Researcher: The target is a peptidylprolyl isomerase from Bacteroidota, possibly just one domain of it: MKKTINTLVLIILISFSSKAQNNYQIKRATTFSEYATNQLELTKADKKFLYDTYLAKFVAQREKIHGKDLSDEEKKQVYKASKNELIKTLNTRFSNEKSRAIMAAVKEIRDK

The starting binder is a nanobody, numbered sequentially along its chain: EVQLVESGGGLVQAGGSLRLSCVASGITISGSALAWYRQPPGNERDWVATINDYDTLYADSVKGRFTVSRDNAKNTLYLQMNSLEPEDTATYYCWDFSNGIWGQGTLVTVSS

Structure prediction before any mutation:
């Protein structure tokens, strides 16, 4: 039940925001989900999960940082927590090894 | 292996319409994420539109005038451009998110 709360919040955000979200967040989620799916030969259902997961991550991260008066250290903590939450979310569907491979593929396309 | 070939560019008067095509090979348009970009003379490529399995997005400068669509039988992505303005003059490219592949481009020139 407690684990379900975080997953439910992610699902609700995606359901309510899919058409009204920032173009930048949607483009990034598209890039990451398409690339990782292609590189790791994931399923169509996996692609949907990745799209929803990364979109929710970018929206939540923006909400915590945008328009806030955060120090550099406070921003670092937001990014660290966001990364920790990401791997927990990926591990609900994938092994830890596959989750790391997905994150590595995403890092590869992000740095291009 | 993956190729994208744009066509349909040309010279058109302001206020006119044009439909661009992007024919894909090596991928199936159905289930693929694709984008249109444009590069005005002497400028960098600007994002125009994105289509994925879940959303269709447009840059503010083209919203309401341009429409993206797919024809699965022809494996072709379209960009319908209406109410064209001289500022729409550019080389237009399609782009495939999964493979990071650009087409060769098609030139659109909008005269006053």
């Amino acid at each position: 039940m407690k684990k379900t709360i975080n997953t439910l919040v992610l699902i609700i955000l995606i359901s309510f925001s899919s058409k009204a979200q920032n173009n930048y967040q949607i483009k990034r989620a598209t890039t990451f989900s398409e690339y990782a799916t292609n590189q790791l030969e994931l399923t169509k259902a996996d692609k949907k999960f990745l799209y929803d997961t990364y979109l929710a991550k970018f929206v939540a991260q923006r909400e915590k940082i945008h328009g806030k008066d955060l120090s550099d250290e406070e921003k670092k903590q937001v990014y660290k927590a966001s990364k920790n939450e990401l791997i927990k979310t990926l591990n609900t569907r994938f092994s830890n090894e596959k989750s790391r491979a997905i994150m590595a593929a995403v890092k590869e396309i992000r740095d291009k | 292996e993956v190729q994208l070939v744009e066509s349909g560019g040309g010279l058109v008067q302001a206020g006119g319409s044009l439909r661009l095509s992007c024919v894909a090979s090596g991928i199936t348009i159905s289930g693929s994420a694709l984008a249109w970009y444009r590069q005005p003379p002497g400028n960098e490529r600007d994002w125009v539109a994105t289509i994925n399995d879940y959303d269709t997005l447009y840059a503010d400068s083209v919203k309401g005038r341009f429409t993206v669509s797919r024809d699965n039988a022809k494996n072709t992505l379209y960009l319908q451009m209406n109410s064209l303005e001289p500022e729409d003059t550019a080389t237009y490219y399609c782009w495939d998110f999964s493979n990071g592949i650009w087409g060769q481009g098609t030139l659109v020139t909008v005269s006053s």

Modeller: Every structure and change in binding here is computed, and none is measured.

Researcher: The first design changes the binder's Tyr54 to Asp, in CDR2. The tyrosine packs against the target's Lys48 and Tyr51. Does this reduce affinity?

Modeller: Yes, predicted affinity falls sharply, and no reliable bound structure emerges. A negative charge might seem to suit a nearby lysine, but aspartate probably cannot replace the ring's broad packing surface. The starting design remains the parent.

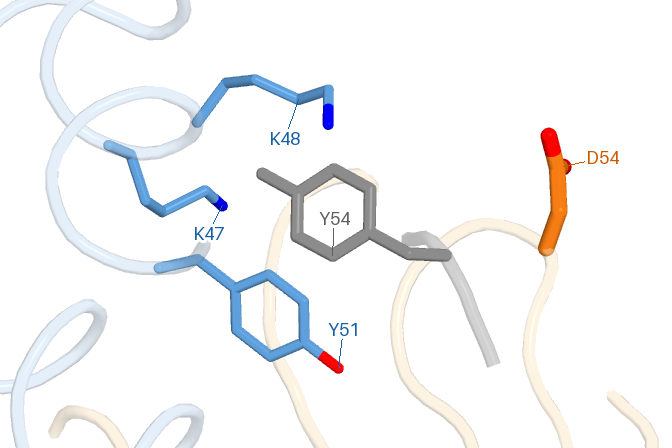
Tyr54 to Asp, overlaid on the parent's pose near target Lys47, Lys48 and Tyr51, with the old side chain gray, the new one orange and target residues blue. Throughout, dashed lines are the polar contacts of just the one model drawn; the description keeps to bonds found in a majority of the models.

Researcher: Next, Asn52 to Gly with Tyr54 to Phe. Asn52, also in CDR2, hydrogen-bonds to the target's Thr30 and packs against it. How does binding shift, if at all?

Modeller: It shifts far downward in the prediction, with no dependable placement of the binder. One mutation removes a whole side chain and the other only a hydroxyl, but this pair cannot tell us which matters.

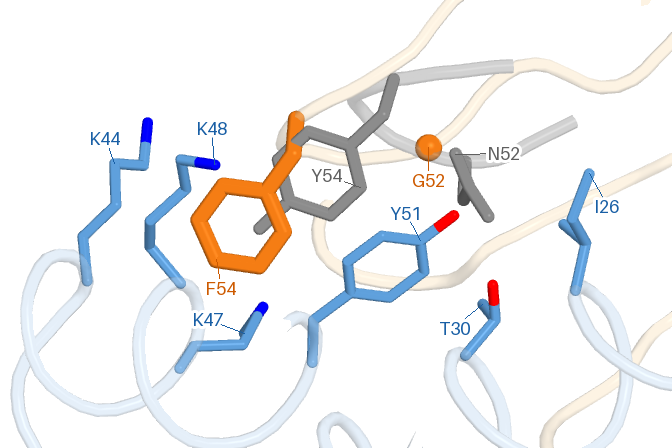
Asn52 to Gly and Tyr54 to Phe, with target Thr30, Lys48 and Tyr51.

Researcher: Is Asn52 to Gly alone, giving up the side chain that meets target Thr30, predicted to improve on the parent?

Modeller: No, it is a large step backward, and the docking is uncertain. Losing that hydrogen bond, perhaps along with loop rigidity, seems enough to explain the previous result. The effect of phenylalanine at binder position 54 stays unknown.

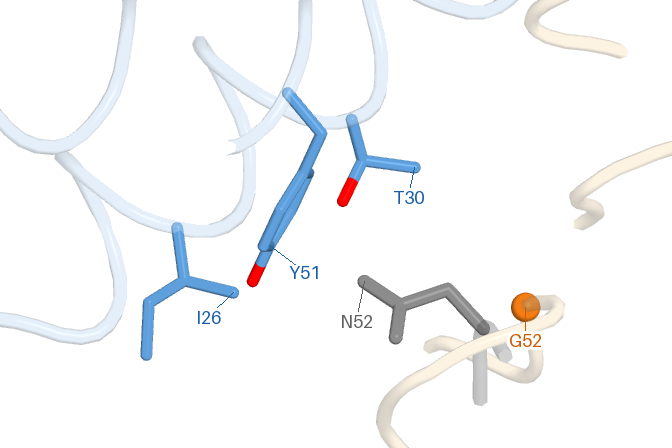
Asn52 to Gly, with target Ile26, Thr30 and Tyr51.

Researcher: Give me a call on Asn52 to Leu with Phe97 to Leu. Phe97, in CDR3, lies against the target's Thr30, Thr31 and Glu34. Keep, cut or indifferent?

Modeller: Cut; modelled binding worsens greatly, leaving no trustworthy complex. Leucine offers neither asparagine's hydrogen bonding nor phenylalanine's flat face, and either loss could be responsible.

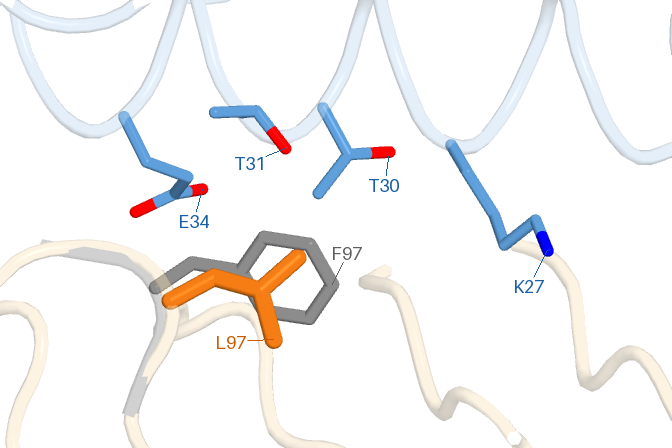
Phe97 to Leu, overlaid on the parent's pose near target Thr30, Thr31 and Glu34.

Researcher: The binder's Asp55, in CDR2, hydrogen-bonds to target Tyr51. True or false: Asp55 to Gly would outperform the parent.

Modeller: False, it is predicted to underperform badly, with no clear binding position. A carboxylate is a good acceptor for a tyrosine hydroxyl, and glycine has no side chain to take over that job.

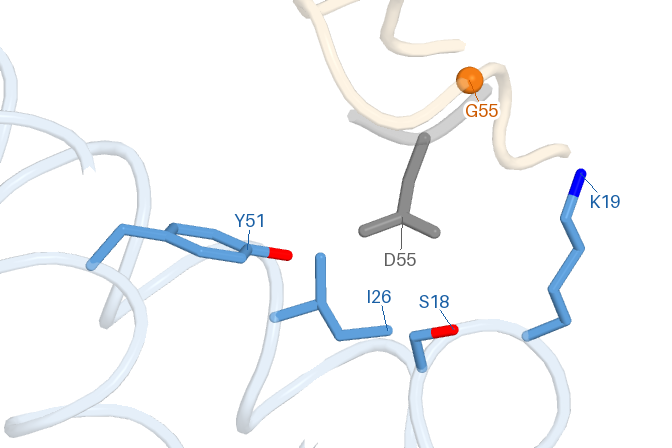
Asp55 to Gly, overlaid on the parent's pose near target Ile26 and Tyr51.

Researcher: Now Phe97 to Tyr with Ser98 to Phe, both in CDR3. Beside the ring that covers target Thr30, Thr31 and Glu34, the serine hydrogen-bonds to Glu34, touches target Asn38 and bonds to it through the backbone. What would you expect?

Modeller: Probably much weaker binding, and the model cannot place it reliably. A large ring may not fit where the serine sits, though the two mutations are not separated here.

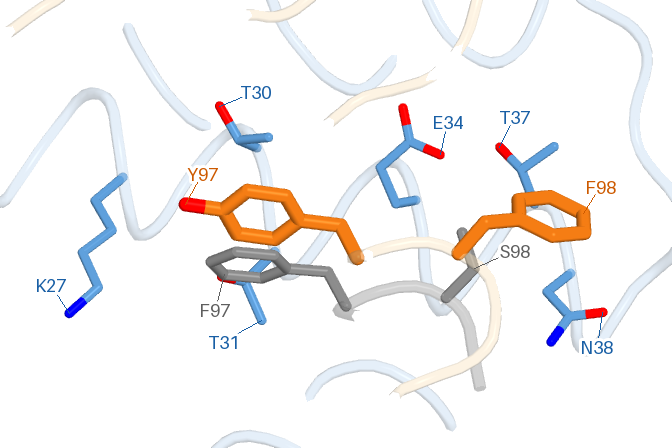
Phe97 to Tyr and Ser98 to Phe, with target Thr30, Thr31, Glu34 and Asn38.

Researcher: Does Asp55 to Leu, replacing the partner of target Tyr51, reduce affinity?

Modeller: Yes, computed affinity drops steeply, and no convincing complex forms. Leucine has roughly aspartate's branched shape but cannot accept a hydrogen bond, so filling the space seems insufficient.

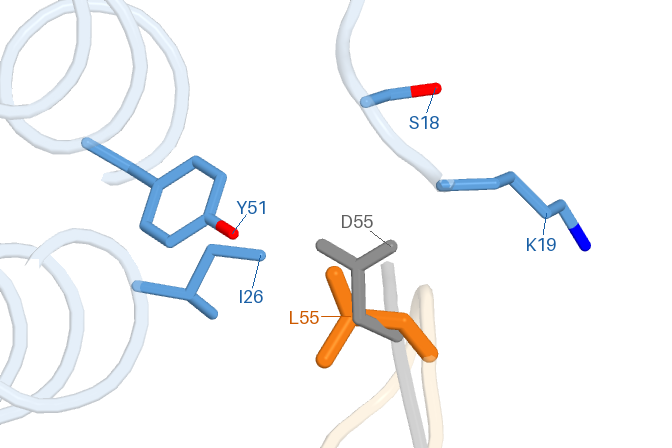
Asp55 to Leu, overlaid on the parent's pose near target Ile26 and Tyr51.

Researcher: How does binding shift with Asn52 to Gln, which lengthens the side chain that bonds to target Thr30?

Modeller: Far downward, by prediction, with the binder's position unresolved. The amide survives, but an extra carbon may carry it past its partner. Together with the glycine result, this suggests that reach matters as well as chemistry.

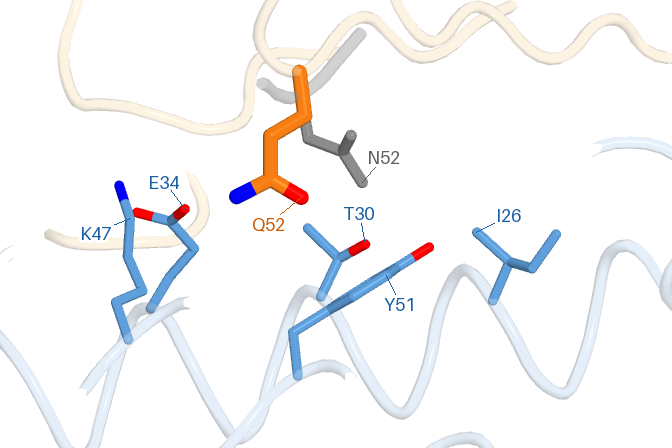
Asn52 to Gln, overlaid on the parent's pose near target Thr30, Glu34 and Tyr51.

Researcher: Is Tyr54 to Glu, replacing the ring against target Lys48 and Tyr51, a predicted improvement?

Modeller: No, a major step backward, without a credible bound arrangement. Glutamate reaches farther than aspartate, yet apparently a possible pairing with lysine still does not make up for the lost packing.

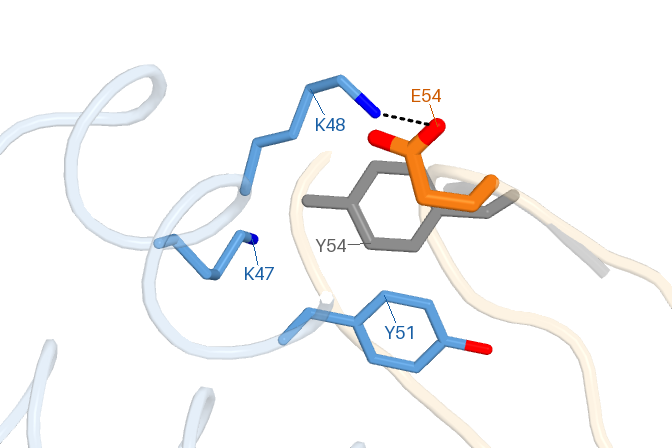
Tyr54 to Glu, with target Lys47, Lys48 and Tyr51.

Researcher: Your call on Asp55 to Ser, at the hydrogen bond to target Tyr51: keep, cut or indifferent?

Modeller: Cut; predicted binding is far poorer and the docking unreliable. Serine can form hydrogen bonds, but it is shorter and uncharged, so the site may need aspartate's reach, its charge or both.

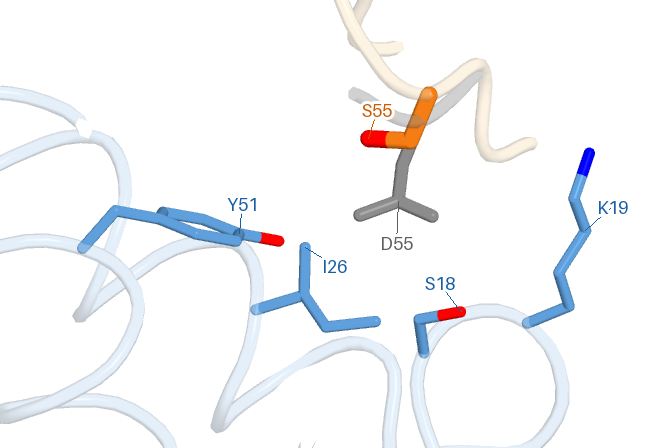
Asp55 to Ser, overlaid on the parent's pose near target Ile26 and Tyr51.

Researcher: The binder's Thr50, in CDR2, only grazes target Lys27. True or false: Thr50 to Ser would outperform the parent.

Modeller: False, it is expected to underperform, though less severely than the earlier designs. It too lacks a well-defined placement. So faint a contact does not explain that; perhaps threonine's methyl group supports the binder's own structure.

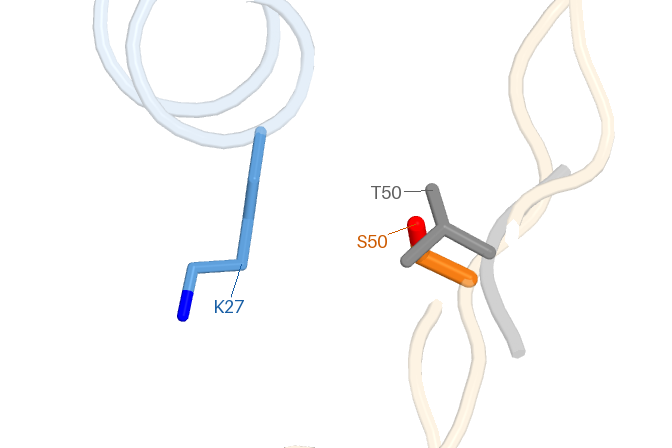
Thr50 to Ser, with target Lys27.

Researcher: What would you expect from Ser98 to Gly? The serine hydrogen-bonds to target Glu34, and meets target Asn38 through both packing and a backbone hydrogen bond.

Modeller: Probably stronger binding, so this design becomes the parent. Gly98 keeps only the backbone bond to Asn38. The contacts alone do not explain the gain, but glycine may ease crowding or let the loop adopt a more comfortable backbone shape.

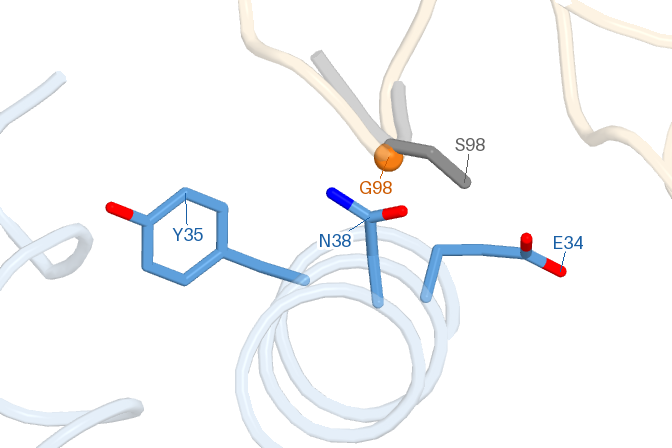
Ser98 to Gly, with target Glu34, Tyr35 and Asn38.

Researcher: In this parent, Gly98 holds target Asn38 through its backbone. Does Gly98 to Leu reduce affinity?

Modeller: Yes, modelled affinity decreases greatly, and the binder finds no settled position. A bulky side chain plausibly pushes the loop off the helix, which would also fit the earlier design carrying phenylalanine here.

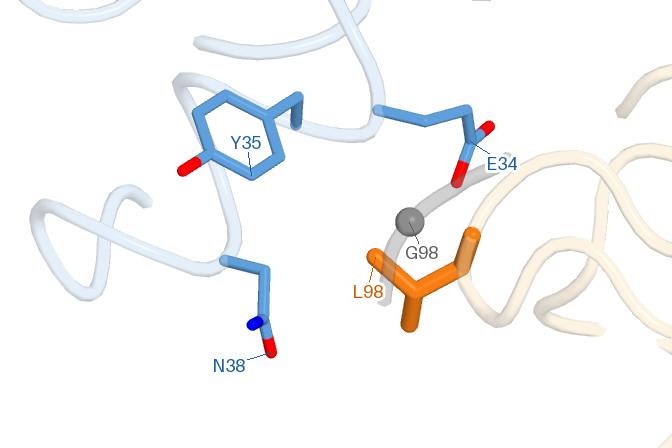
Gly98 to Leu, with target Glu34, Tyr35 and Asn38.

Researcher: And how does binding shift with Gly98 to Ile, at that same backbone link to target Asn38?

Modeller: Steeply downward in the prediction, again with no reliable complex. Isoleucine branches right beside the backbone, adding bulk and restricting its angles. The position seems to want as little side chain as possible, so Gly98 stays.

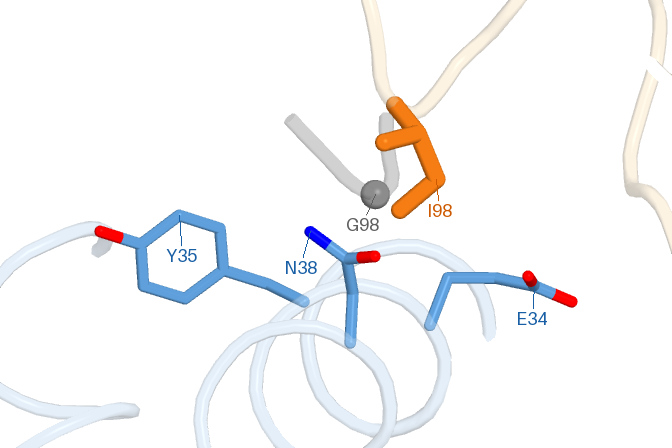
Gly98 to Ile, with target Glu34, Tyr35 and Asn38.

Researcher: Is Tyr54 to Gln, a neutral amide in place of the ring on target Lys48 and Tyr51, predicted to beat the parent?

Modeller: No, it falls far behind, and its placement is uncertain. Since an uncharged replacement also fares poorly, the common problem with aspartate, glutamate and glutamine is more likely the missing ring than an added charge.

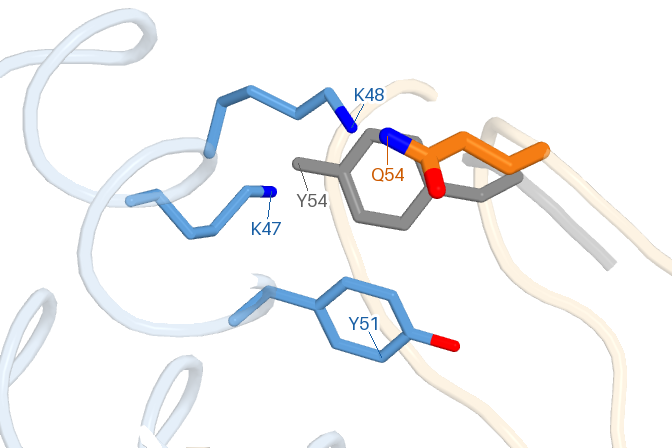
Tyr54 to Gln, overlaid on the parent's pose near target Lys47, Lys48 and Tyr51.

Researcher: Give me a call on Gly100 to Gln. This CDR3 glycine has no consistent contact with the target.

Modeller: Keep; predicted binding improves, and this is the new parent. Gln100 packs against the target's Tyr35 and Ile109, while the binder's Asn52 loses its packing on target Thr30. The long side chain probably helps by reaching surface that glycine leaves unused.

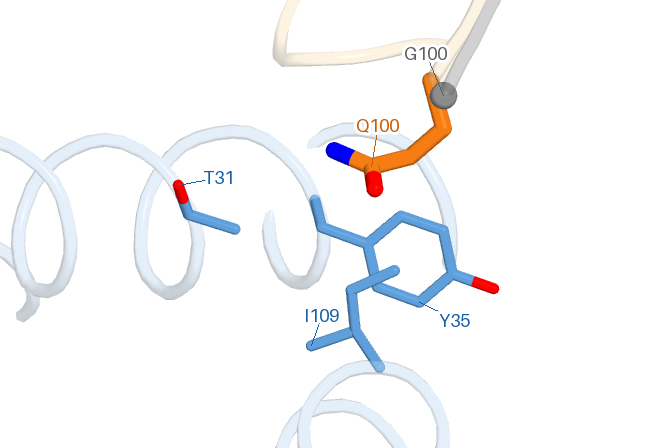
Gly100 to Gln, with target Thr31, Tyr35 and Ile109.

Researcher: Now Gly31 to Glu with Phe97 to Tyr. Gly31, in CDR1, makes a backbone hydrogen bond to target Lys47, and Phe97 rests on target Thr30, Thr31 and Glu34. True or false: the pair would outperform the parent.

Modeller: True, it is predicted to, and both mutations carry forward. Glu31 keeps the backbone bond and Tyr97 the same packing partners. Hydrogen bonds to target Asn38 from the binder's Gly98 backbone and Asn99, not evident in the parent, reappear.

Glutamate may suit the positive charge around Lys47, although it shows no salt bridge, and tyrosine may settle CDR3. Neither can be credited alone. Since Tyr97 is tolerated here, Ser98 to Phe looks the likelier culprit in their earlier pairing.

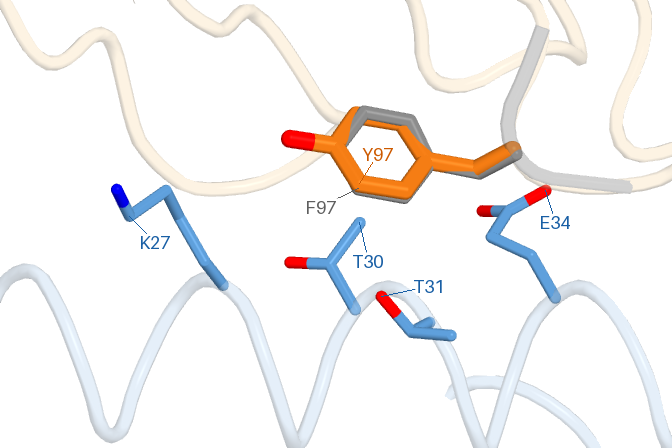
Phe97 to Tyr, with target Lys27, Thr30, Thr31 and Glu34.

Researcher: What would you expect from Asp55 to Trp with Tyr97 to His? The aspartate bonds to target Tyr51, and the tyrosine covers target Thr30, Thr31 and Glu34.

Modeller: Probably far weaker binding, so the parent stays. The binder docks differently: Trp55 packs against the target's Ala56, Lys57, Glu85, Leu86 and Thr89, hydrogen-bonding to the last, while His97 meets target Lys88 and Asn91. Those contacts likely reflect displacement from the original site, though the two mutations cannot be judged separately.

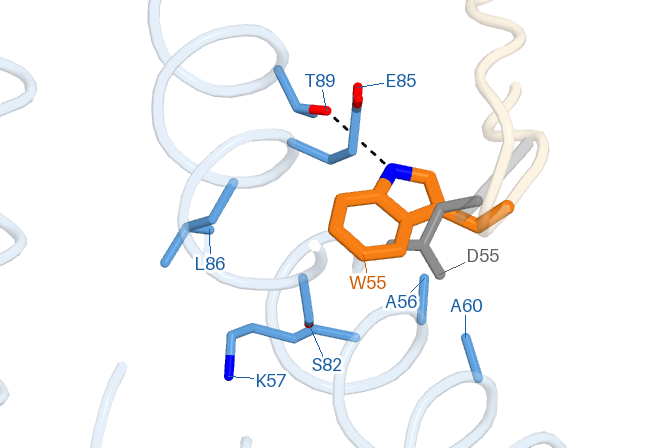
Asp55 to Trp, with the parent overlaid on the new pose near target Ala56, Lys57, Glu85, Leu86 and Thr89.

Researcher: Which design is best overall?

Modeller: The one combining Gly31 to Glu, Phe97 to Tyr, Ser98 to Gly and Gly100 to Gln. It is predicted to bind far better than the start, with a confidently modelled interface: EVQLVESGGGLVQAGGSLRLSCVASGITISESALAWYRQPPGNERDWVATINDYDTLYADSVKGRFTVSRDNAKNTLYLQMNSLEPEDTATYYCWDYGNQIWGQGTLVTVSS

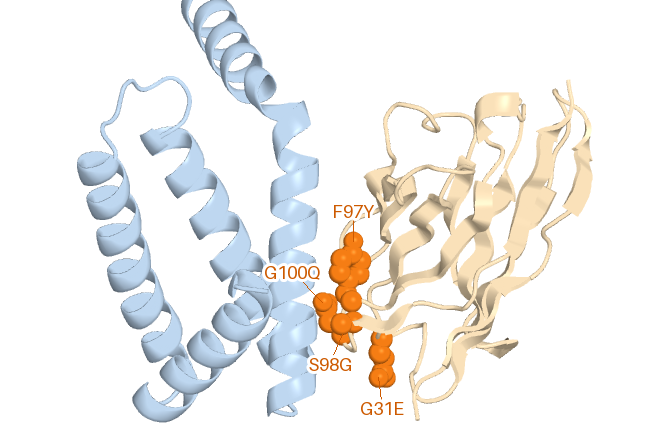
The final complex, with the target pale blue, the binder pale orange and side chains that differ from the start as orange spheres.

Researcher: What does this target want from a binder?

Modeller: The predictions favor a close fit to its helical surface from Asn23 to Tyr51. In the binder's CDR2, that means Asn52's short amide at target Thr30, Tyr54's ring against target Lys48 and Tyr51, and Asp55's carboxylate at Tyr51, with Thr50 retained.

In CDR3, they favor an aromatic ring at 97 over target Thr30, Thr31 and Glu34, glycine at 98 beside target Asn38, and glutamine at 100 reaching target Tyr35. Glu31 in CDR1 is favored alongside Tyr97, but is untested alone.

Other contacts persist without being probed: binder Asp53 forms a salt bridge with target Lys47, binder Asn99 bonds to target Asn38, and the binder's Ala33, Trp47 and Leu57 pack against target Glu34, Asn23 with Lys27, and Ile26, respectively.

On the binder, the predictions argue against bulk at 98, trading the ring at 54 for an acid or amide, and altering the length or polarity of the hydrogen-bonding side chains at 52 and 55.